# Reading a minibinder interface on a bacterial DUF4160 protein

The binder covers a mixed surface of strands and loops on its target, a bacterial DUF4160 domain-containing protein. Several tyrosines lie there among serines, an arginine and a few acidic side chains. The target's N-terminus and a short helical stretch bearing a phenylalanine complete the site.

Target sequence: MPTALSSGPYRFYFYSYDCSEPRHMHVDRESLSAKFWLDPDVSLAENYGFNRKELRDIERIARENIKLLRKAWDAFCHADPHAG

The starting design is a 94-residue minibinder: GGEKELLARQERALMATIRRIVKRLMRKFPKNGIITEKRLMRKVRKVVKKVRKEFPQFSEEDLDESARHQFREYFKENGIIYAATEEEYAALQQ

Predicted structure:
């Protein structure tokens, strides 16, 4: 599971086999988890345990780092097989 | 290249294996039931223990996350509600 960003207690990552889905990040803190779509803007897809305050904080972090998150997804999922 | 394809194949194999174990562990859990973090954590530990030897290329963190992912998918399919805190559990009992 490639990690795109670690910010404070939050790990932003994605599964290596999800490249056919719209760009998204899973976000974990301890046992808590959420899924966020990255396009056209950051939006919550699923929430497993985060309260409203944490969800707002995670959204802020994702928006502040949106170019990095999108680039990490694209670099993995759209890696040029000839970029050797 | 080859590393991306191998990683994707290994992650798919892990998830398929975990899904089979999750289905077995949850066989008797009631539909539309409520599961607490304490109960989920015990089940996650069982899954991680069962898959650790077969998948040594994955860290304990990756195995834990993968197990939790498959339980969440199972919960969605079966109407099971996850209560992450005692406050959430209490609210759902009303």
């Amino acid at each position: 599971m490639p990690t795109a960003l670690s910010s404070g207690p939050y790990r932003f990552y994605f599964y290596s086999y999800d490249c056919s889905e719209p760009r998204h990040m899973h976000v974990d803190r301890e046992s808590l988890s959420a899924k966020f779509w990255l396009d056209p803007d950051v939006s919550l897809a699923e929430n497993y345990g985060f309260n409203r305050k944490e969800l707002r904080d995670i959204e802020r972090i994702a928006r502040e780092n949106i170019k990095l998150l999108r680039k990490a997804w694209d670099a993995f999922c759209h890696a040029d097989p000839h970029a050797g | 290249g080859g590393e991306k394809e191998l990683l994707a194949r290994q992650e798919r194999a892990l998830m398929a294996t975990i899904r089979r174990i999750v289905k077995r562990l949850m066989r008797k859990f009631p539909k539309n039931g409520i599961i607490t973090e304490k109960r989920l954590m015990r089940k996650v530990r069982k899954v991680v223990k069962k898959v650790r030897k077969e998948f040594p290329q994955f860290s304990e963190e990756d195995l834990d996350e993968s197990a939790r992912h498959q339980f969440r998918e199972y919960f969605k399919e079966n109407g099971i509600i996850y209560a992450a805190t005692e406050e959430e559990y209490a609210a759902l009992q009303q």

Binder helix 1 lies against target Met1, Ser16, Tyr17 and Phe76, while helix 3 crosses the strands that carry target Arg11, Tyr13, Asp28, Ser33 and Tyr48. All structures and binding outcomes here are computed, and none is measured. Each trial compares one binder mutation with the baseline, the best design so far.

## Trial 1: R68M

Binder Arg68, in helix 3, rests against target Ser31. The R68M change is predicted to leave the binder's affinity about the same. Methionine keeps the Ser31 contact, which suggests that the positive charge contributes little in this setting. The starting design remains the baseline.

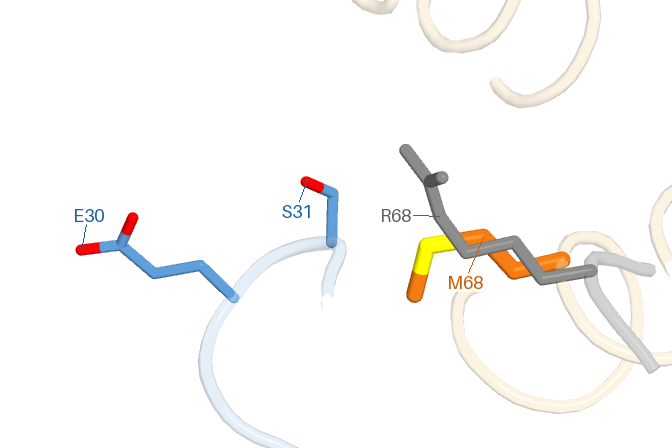
R68M beside target Glu30 and Ser31, with the old side chain in gray, the new one in orange and target residues in blue. Dashes in these pictures mark polar contacts in a single prediction; the text counts only contacts that most of the models share.

## Trial 2: S66T

Binder Ser66, also in helix 3, only grazes target Met1. With S66T, the predicted affinity falls, and serine stays. The mutant has no reliable bound structure, so contacts cannot explain the loss. Threonine's extra methyl group may crowd the position or sit poorly in the helix.

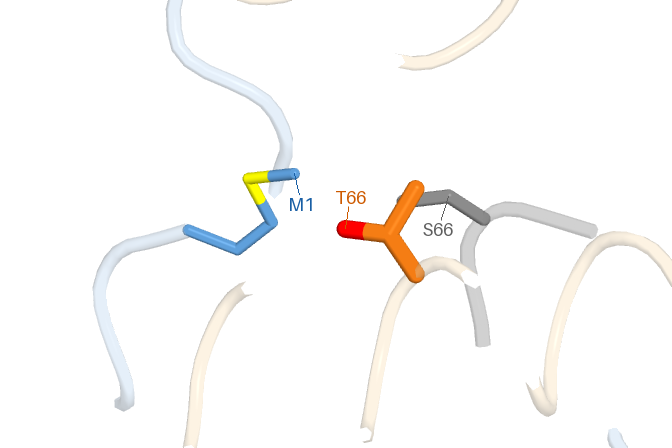
S66T shown with target Met1.

## Trial 3: R68T

Threonine now replaces binder Arg68, the side chain lying against target Ser31. In the model, R68T appears to impair binding, and it is set aside. The binder cannot be placed with confidence on the target. Since uncharged methionine is tolerated here, a likelier cause than lost charge is threonine's short, beta-branched shape, which helices generally disfavor.

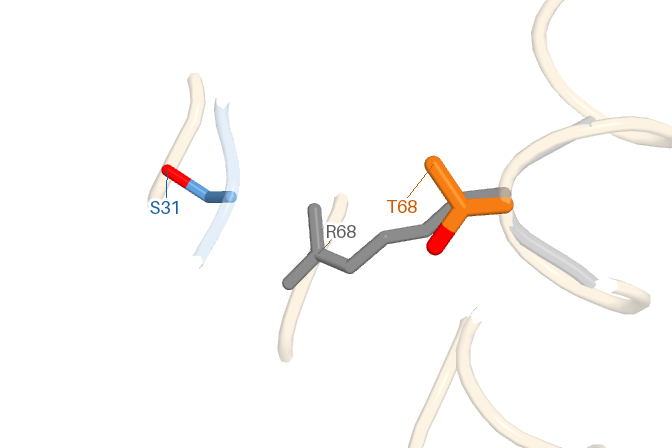
R68T shown with target Ser31.

## Trial 4: H69L

Binder His69, in helix 3, sits against target Tyr15. Relative to the baseline, H69L is expected to bind about equally well, so histidine stays. Leucine also meets Tyr15, suggesting that this contact does not require a ring. Elsewhere, binder Phe58 reaches target Met1 while binder Lys4 loses its hydrogen bond to the target Phe76 backbone, and such shifts may cancel.

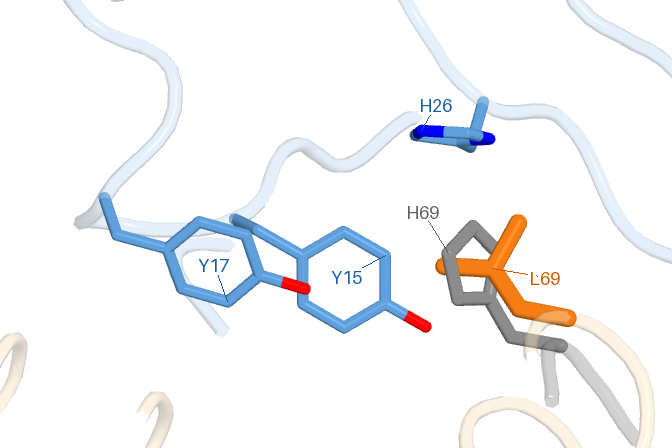
H69L among target Tyr15, Tyr17 and His26.

## Trial 5: R68Q

Glutamine takes the place of binder Arg68 next to target Ser31. The R68Q change makes no clear difference to computed affinity and is not kept. Glutamine merely brushes target Glu30 and Ser31, so close contact there seems to matter little in this baseline. Like methionine, glutamine is comfortable in a helix.

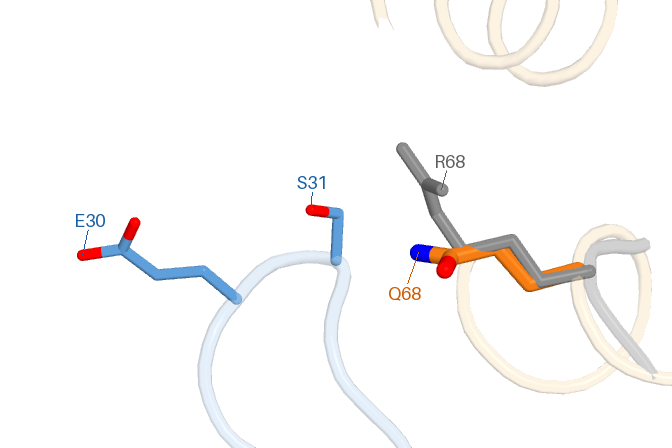
R68Q beside target Glu30 and Ser31.

## Trial 6: Y82R

Binder Tyr82, in strand 2, leans on target Tyr48. With Y82R, predicted affinity stays roughly where it was, and tyrosine is retained. Arginine makes only glancing contact with target Ser31 and Tyr48. Either the original packing is worth little at this stage, or a new hydrogen bond from binder His69 to target Tyr15 helps offset its loss.

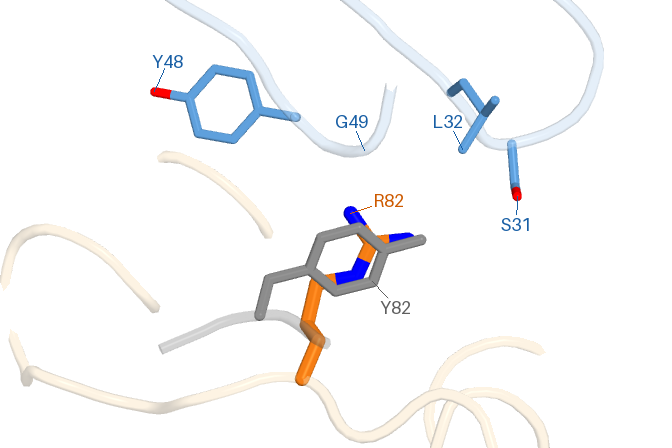
Y82R with target Ser31, Leu32, Tyr48 and Gly49.

## Trial 7: S66K

A long, charged lysine replaces binder Ser66, which scarcely reaches target Met1. Modeling indicates that S66K impairs binding, so the baseline stands. No dependable complex emerges to show why. Both replacements for Ser66 are larger and both fare worse, which may mean that space here is limited.

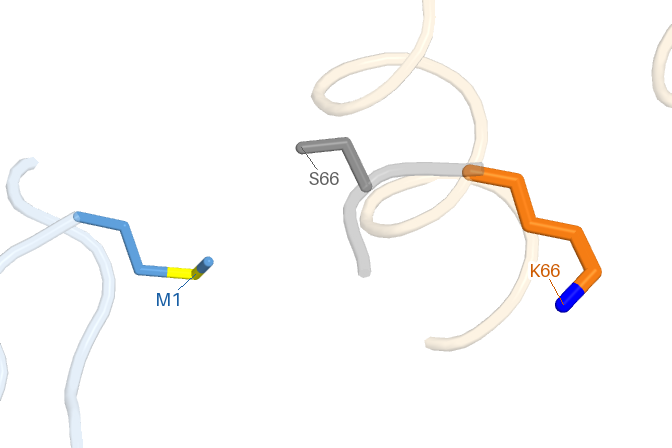
S66K shown with target Met1.

## Trial 8: E61M

Binder Glu61, in helix 3, forms a salt bridge with target Arg11. Relative to the baseline, E61M is predicted to bind much the same, and glutamate stays. Methionine lies along Arg11, trading charge pairing for packing. The trade may be cheap because binder Asp62 and Glu65 also pair with that arginine.

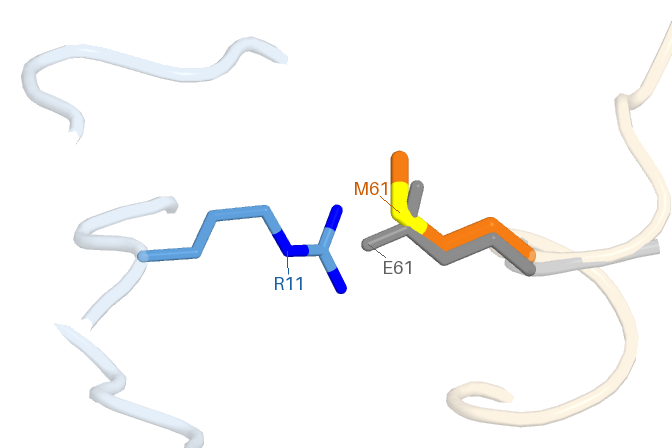
E61M beside target Arg11.

## Trial 9: R72F

Binder Arg72, in helix 3, hydrogen-bonds to target Ser33 and rests on target Tyr48. The R72F change increases the binder's predicted affinity and enters the baseline.

Phenylalanine gives up the hydrogen bond but fits against both Ser33 and Tyr48. A flat, rigid ring probably covers this patch better than a flexible, charged chain, and it is easier to remove from water. Binder Arg68 also gains a salt bridge with target Asp28, so some of the benefit may arise nearby.

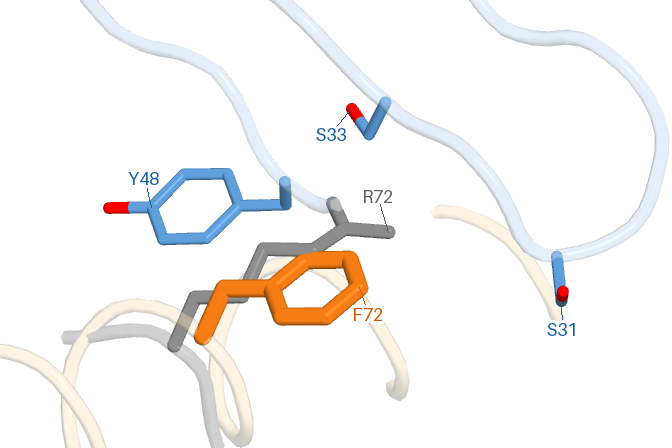
R72F with target Ser31, Ser33 and Tyr48.

## Trial 10: E65S

Binder Glu65, in helix 3, touches target Arg11 and Tyr13, forming a salt bridge with the arginine while lying close to target Asp28. With E65S, predicted affinity rises sharply, and the baseline becomes E65S/R72F.

Serine keeps the Tyr13 contact and hydrogen-bonds to Asp28. The likely explanation is that repulsion between two carboxylates gives way to a favorable polar contact. Binder Glu61 and Asp62 remain available to pair with target Arg11. A salt bridge therefore has to be judged together with the other charges around it.

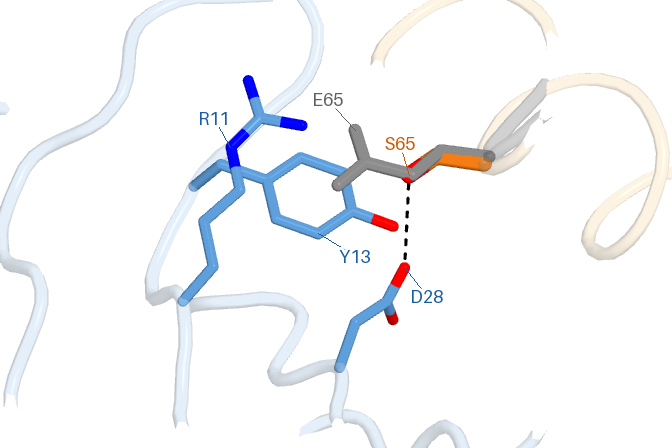
E65S among target Arg11, Tyr13 and Asp28.

## Trial 11: E11S

Binder Glu11, in helix 1, hydrogen-bonds to the backbone of target Met1 and Ser16 and to the Ser16 side chain. It also nestles against both residues and target Tyr17. When modeled, E11S appears to impair binding severely, and glutamate is kept.

Of those contacts, serine preserves only the hydrogen bond to the Ser16 side chain. It is probably too short to reach the backbone groups that hold the glutamate. The same substitution thus has opposite predicted effects at binder positions 11 and 65.

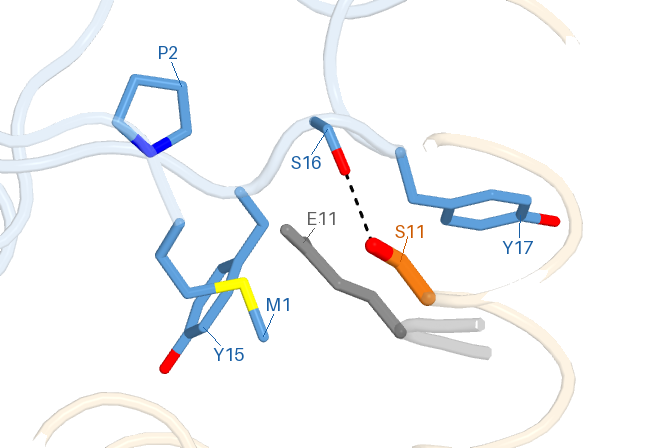
E11S with target Met1, Pro2, Tyr15, Ser16 and Tyr17.

## Trial 12: A8V

Binder Ala8, in helix 1, touches target Ser16 and Tyr17. Compared with the baseline, A8V is expected to bind about the same, and alanine stays. Valine meets the same partners, so there seems to be room for the extra bulk but little reward for it.

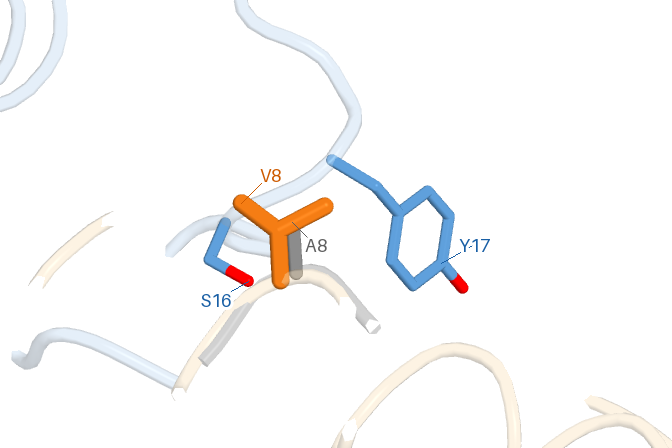
A8V beside target Ser16 and Tyr17.

## Trial 13: R12P

Binder Arg12, in helix 1, lies against target Tyr17. The R12P change greatly decreases computed affinity and is dropped.

Proline makes no consistent contact with the target. Binder Leu7 also loses touch with target Phe76, as does binder Ala8 with target Ser16. Proline lacks the amide hydrogen needed for a helical hydrogen bond, so it probably distorts helix 1 and displaces its neighbors. The result says little about whether arginine itself is needed.

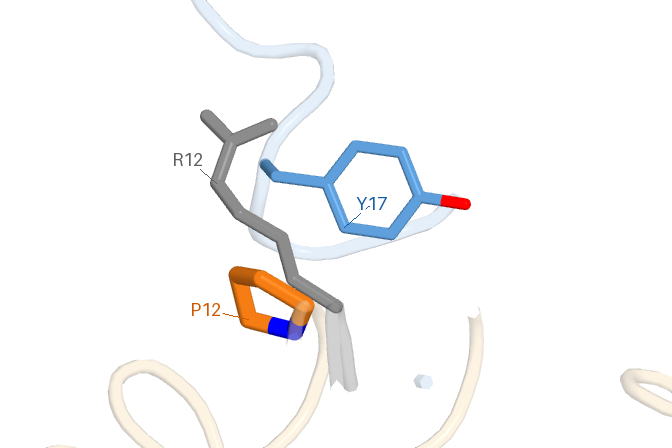
R12P shown with target Tyr17.

## Trial 14: A84N

Binder Ala84 sits in a loop against target Gly49. With A84N, modeled affinity falls, so alanine is retained. Asparagine keeps that contact, reaches target Leu32 and hydrogen-bonds to the Gly49 backbone. These added contacts do not explain the decline, although stripping water from a polar amide may cost more than they return.

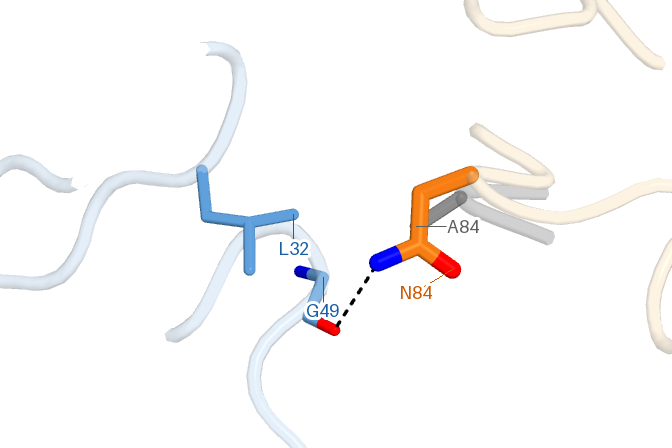
A84N beside target Leu32 and Gly49.

## Trial 15: F72M

Methionine replaces binder Phe72, which covers target Ser33 and Tyr48. In the model, F72M appears to weaken binding greatly, and phenylalanine stays. Methionine still touches Tyr48 but loses Ser33. Hydrophobic character alone seems insufficient: as with the original arginine, a flexible chain does less well here than a broad ring.

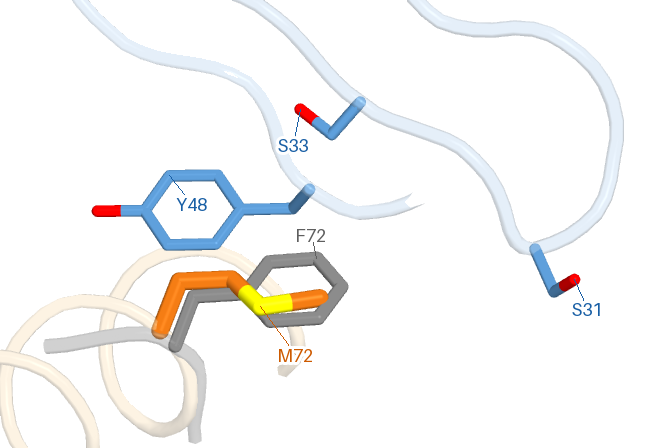
F72M with target Ser31, Ser33 and Tyr48.

## Trial 16: R68K

In the current baseline, binder Arg68 forms a salt bridge with target Asp28 as well as touching target Ser31. Relative to that baseline, R68K is predicted to bind better, and E65S/R68K/R72F is carried forward.

Lysine keeps both interactions and adds a hydrogen bond to the backbone of target Glu30. Binder Tyr82 also gains one to the target Ser31 backbone. Lysine's compact charged tip may fit beside this loop better than arginine's wide one. The uncharged replacements at this position were tested in a baseline without the Asp28 bridge, so they do not show that charge is dispensable now.

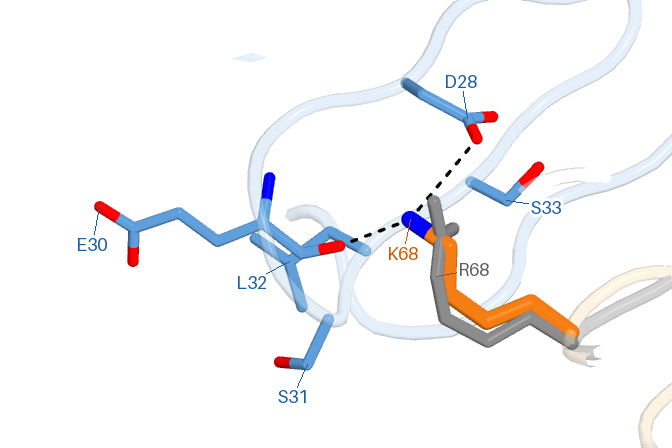
R68K with target Asp28, Glu30, Ser31, Leu32 and Ser33.

## Trial 17: F72Y

Tyrosine adds a hydroxyl to the ring of binder Phe72, which rests on target Ser33 and Tyr48. The F72Y change decreases predicted affinity and is not adopted.

The ring keeps both contacts, and tyrosine hydrogen-bonds to the target Ser31 backbone, while binder Tyr82 loses its own bond to that backbone. The two tyrosines may compete for one partner, leaving the binder to bury another polar group with no net gain in bonding.

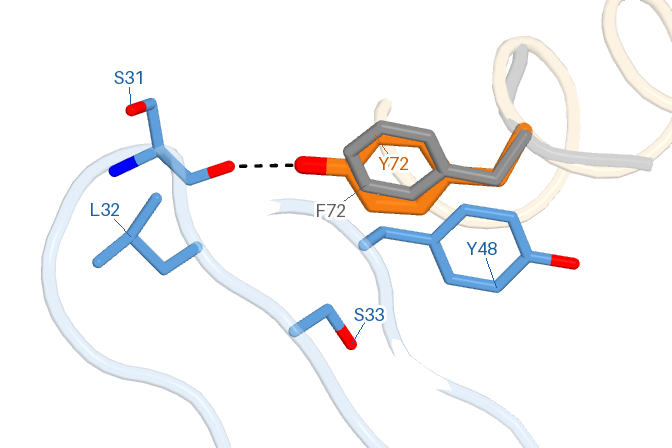
F72Y with target Ser31, Leu32, Ser33 and Tyr48.

## Trial 18: K4R

Binder Lys4, early in helix 1, lies against target Phe76. With K4R, computed affinity stays about where it was, and lysine remains. Arginine keeps the Phe76 contact, touches target Cys77 and hydrogen-bonds to its backbone. Such a bond may add little if water can satisfy the same groups equally well.

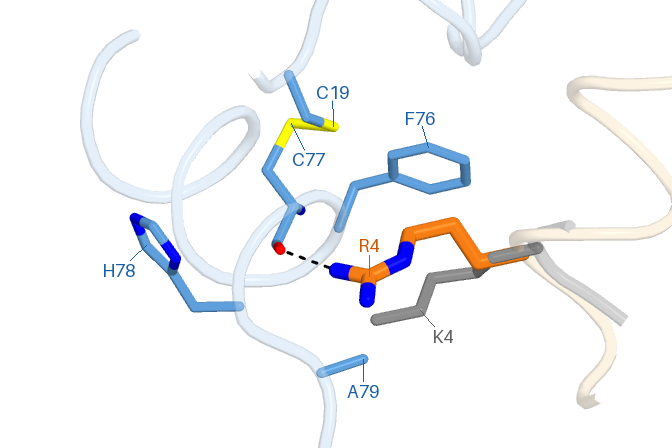
K4R with target Cys19, Phe76, Cys77, His78 and Ala79.

## The final design: E65S/R68K/R72F

The best design in the series carries E65S/R68K/R72F and is predicted to bind far better than the starting design, with a confidently modeled interface. Its three mutations fall on successive turns of helix 3, along the side that faces the target.

Final sequence: GGEKELLARQERALMATIRRIVKRLMRKFPKNGIITEKRLMRKVRKVVKKVRKEFPQFSEEDLDSSAKHQFFEYFKENGIIYAATEEEYAALQQ

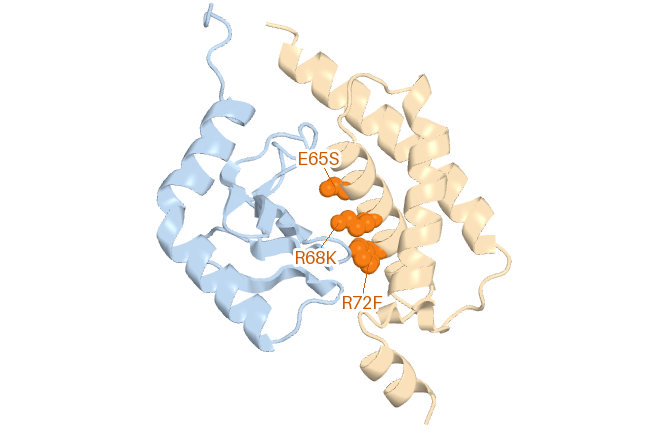
The whole final complex, with the target in pale blue, the binder in pale orange and the side chains changed by E65S/R68K/R72F as orange spheres.

## What this target wants from a binder

Along binder helix 3, the predictions favor a small, neutral hydrogen-bonding residue at position 65, where serine sits between target Arg11 and Asp28. They favor lysine at 68, reaching target Asp28 and the Glu30 backbone, and phenylalanine at 72, covering target Ser33 and Tyr48. In helix 1, they favor glutamate at position 11, which appears to anchor the binder to the backbone of target Met1 and Ser16.

Binder positions 4, 8, 61, 69 and 82 each tolerate the one alternative tried, although Tyr82 makes more contacts in the final design than it does when tested. Small residues are preferred at 66 and 84.

The predictions argue against a negative charge at binder position 65, threonine at 68, a flexible chain or an added hydroxyl at 72, a shortened side chain at 11 and proline within helix 1. An extra hydrogen bond is not enough to improve predicted binding. It seems to help when it relieves a repulsion or leaves the neighboring interactions intact.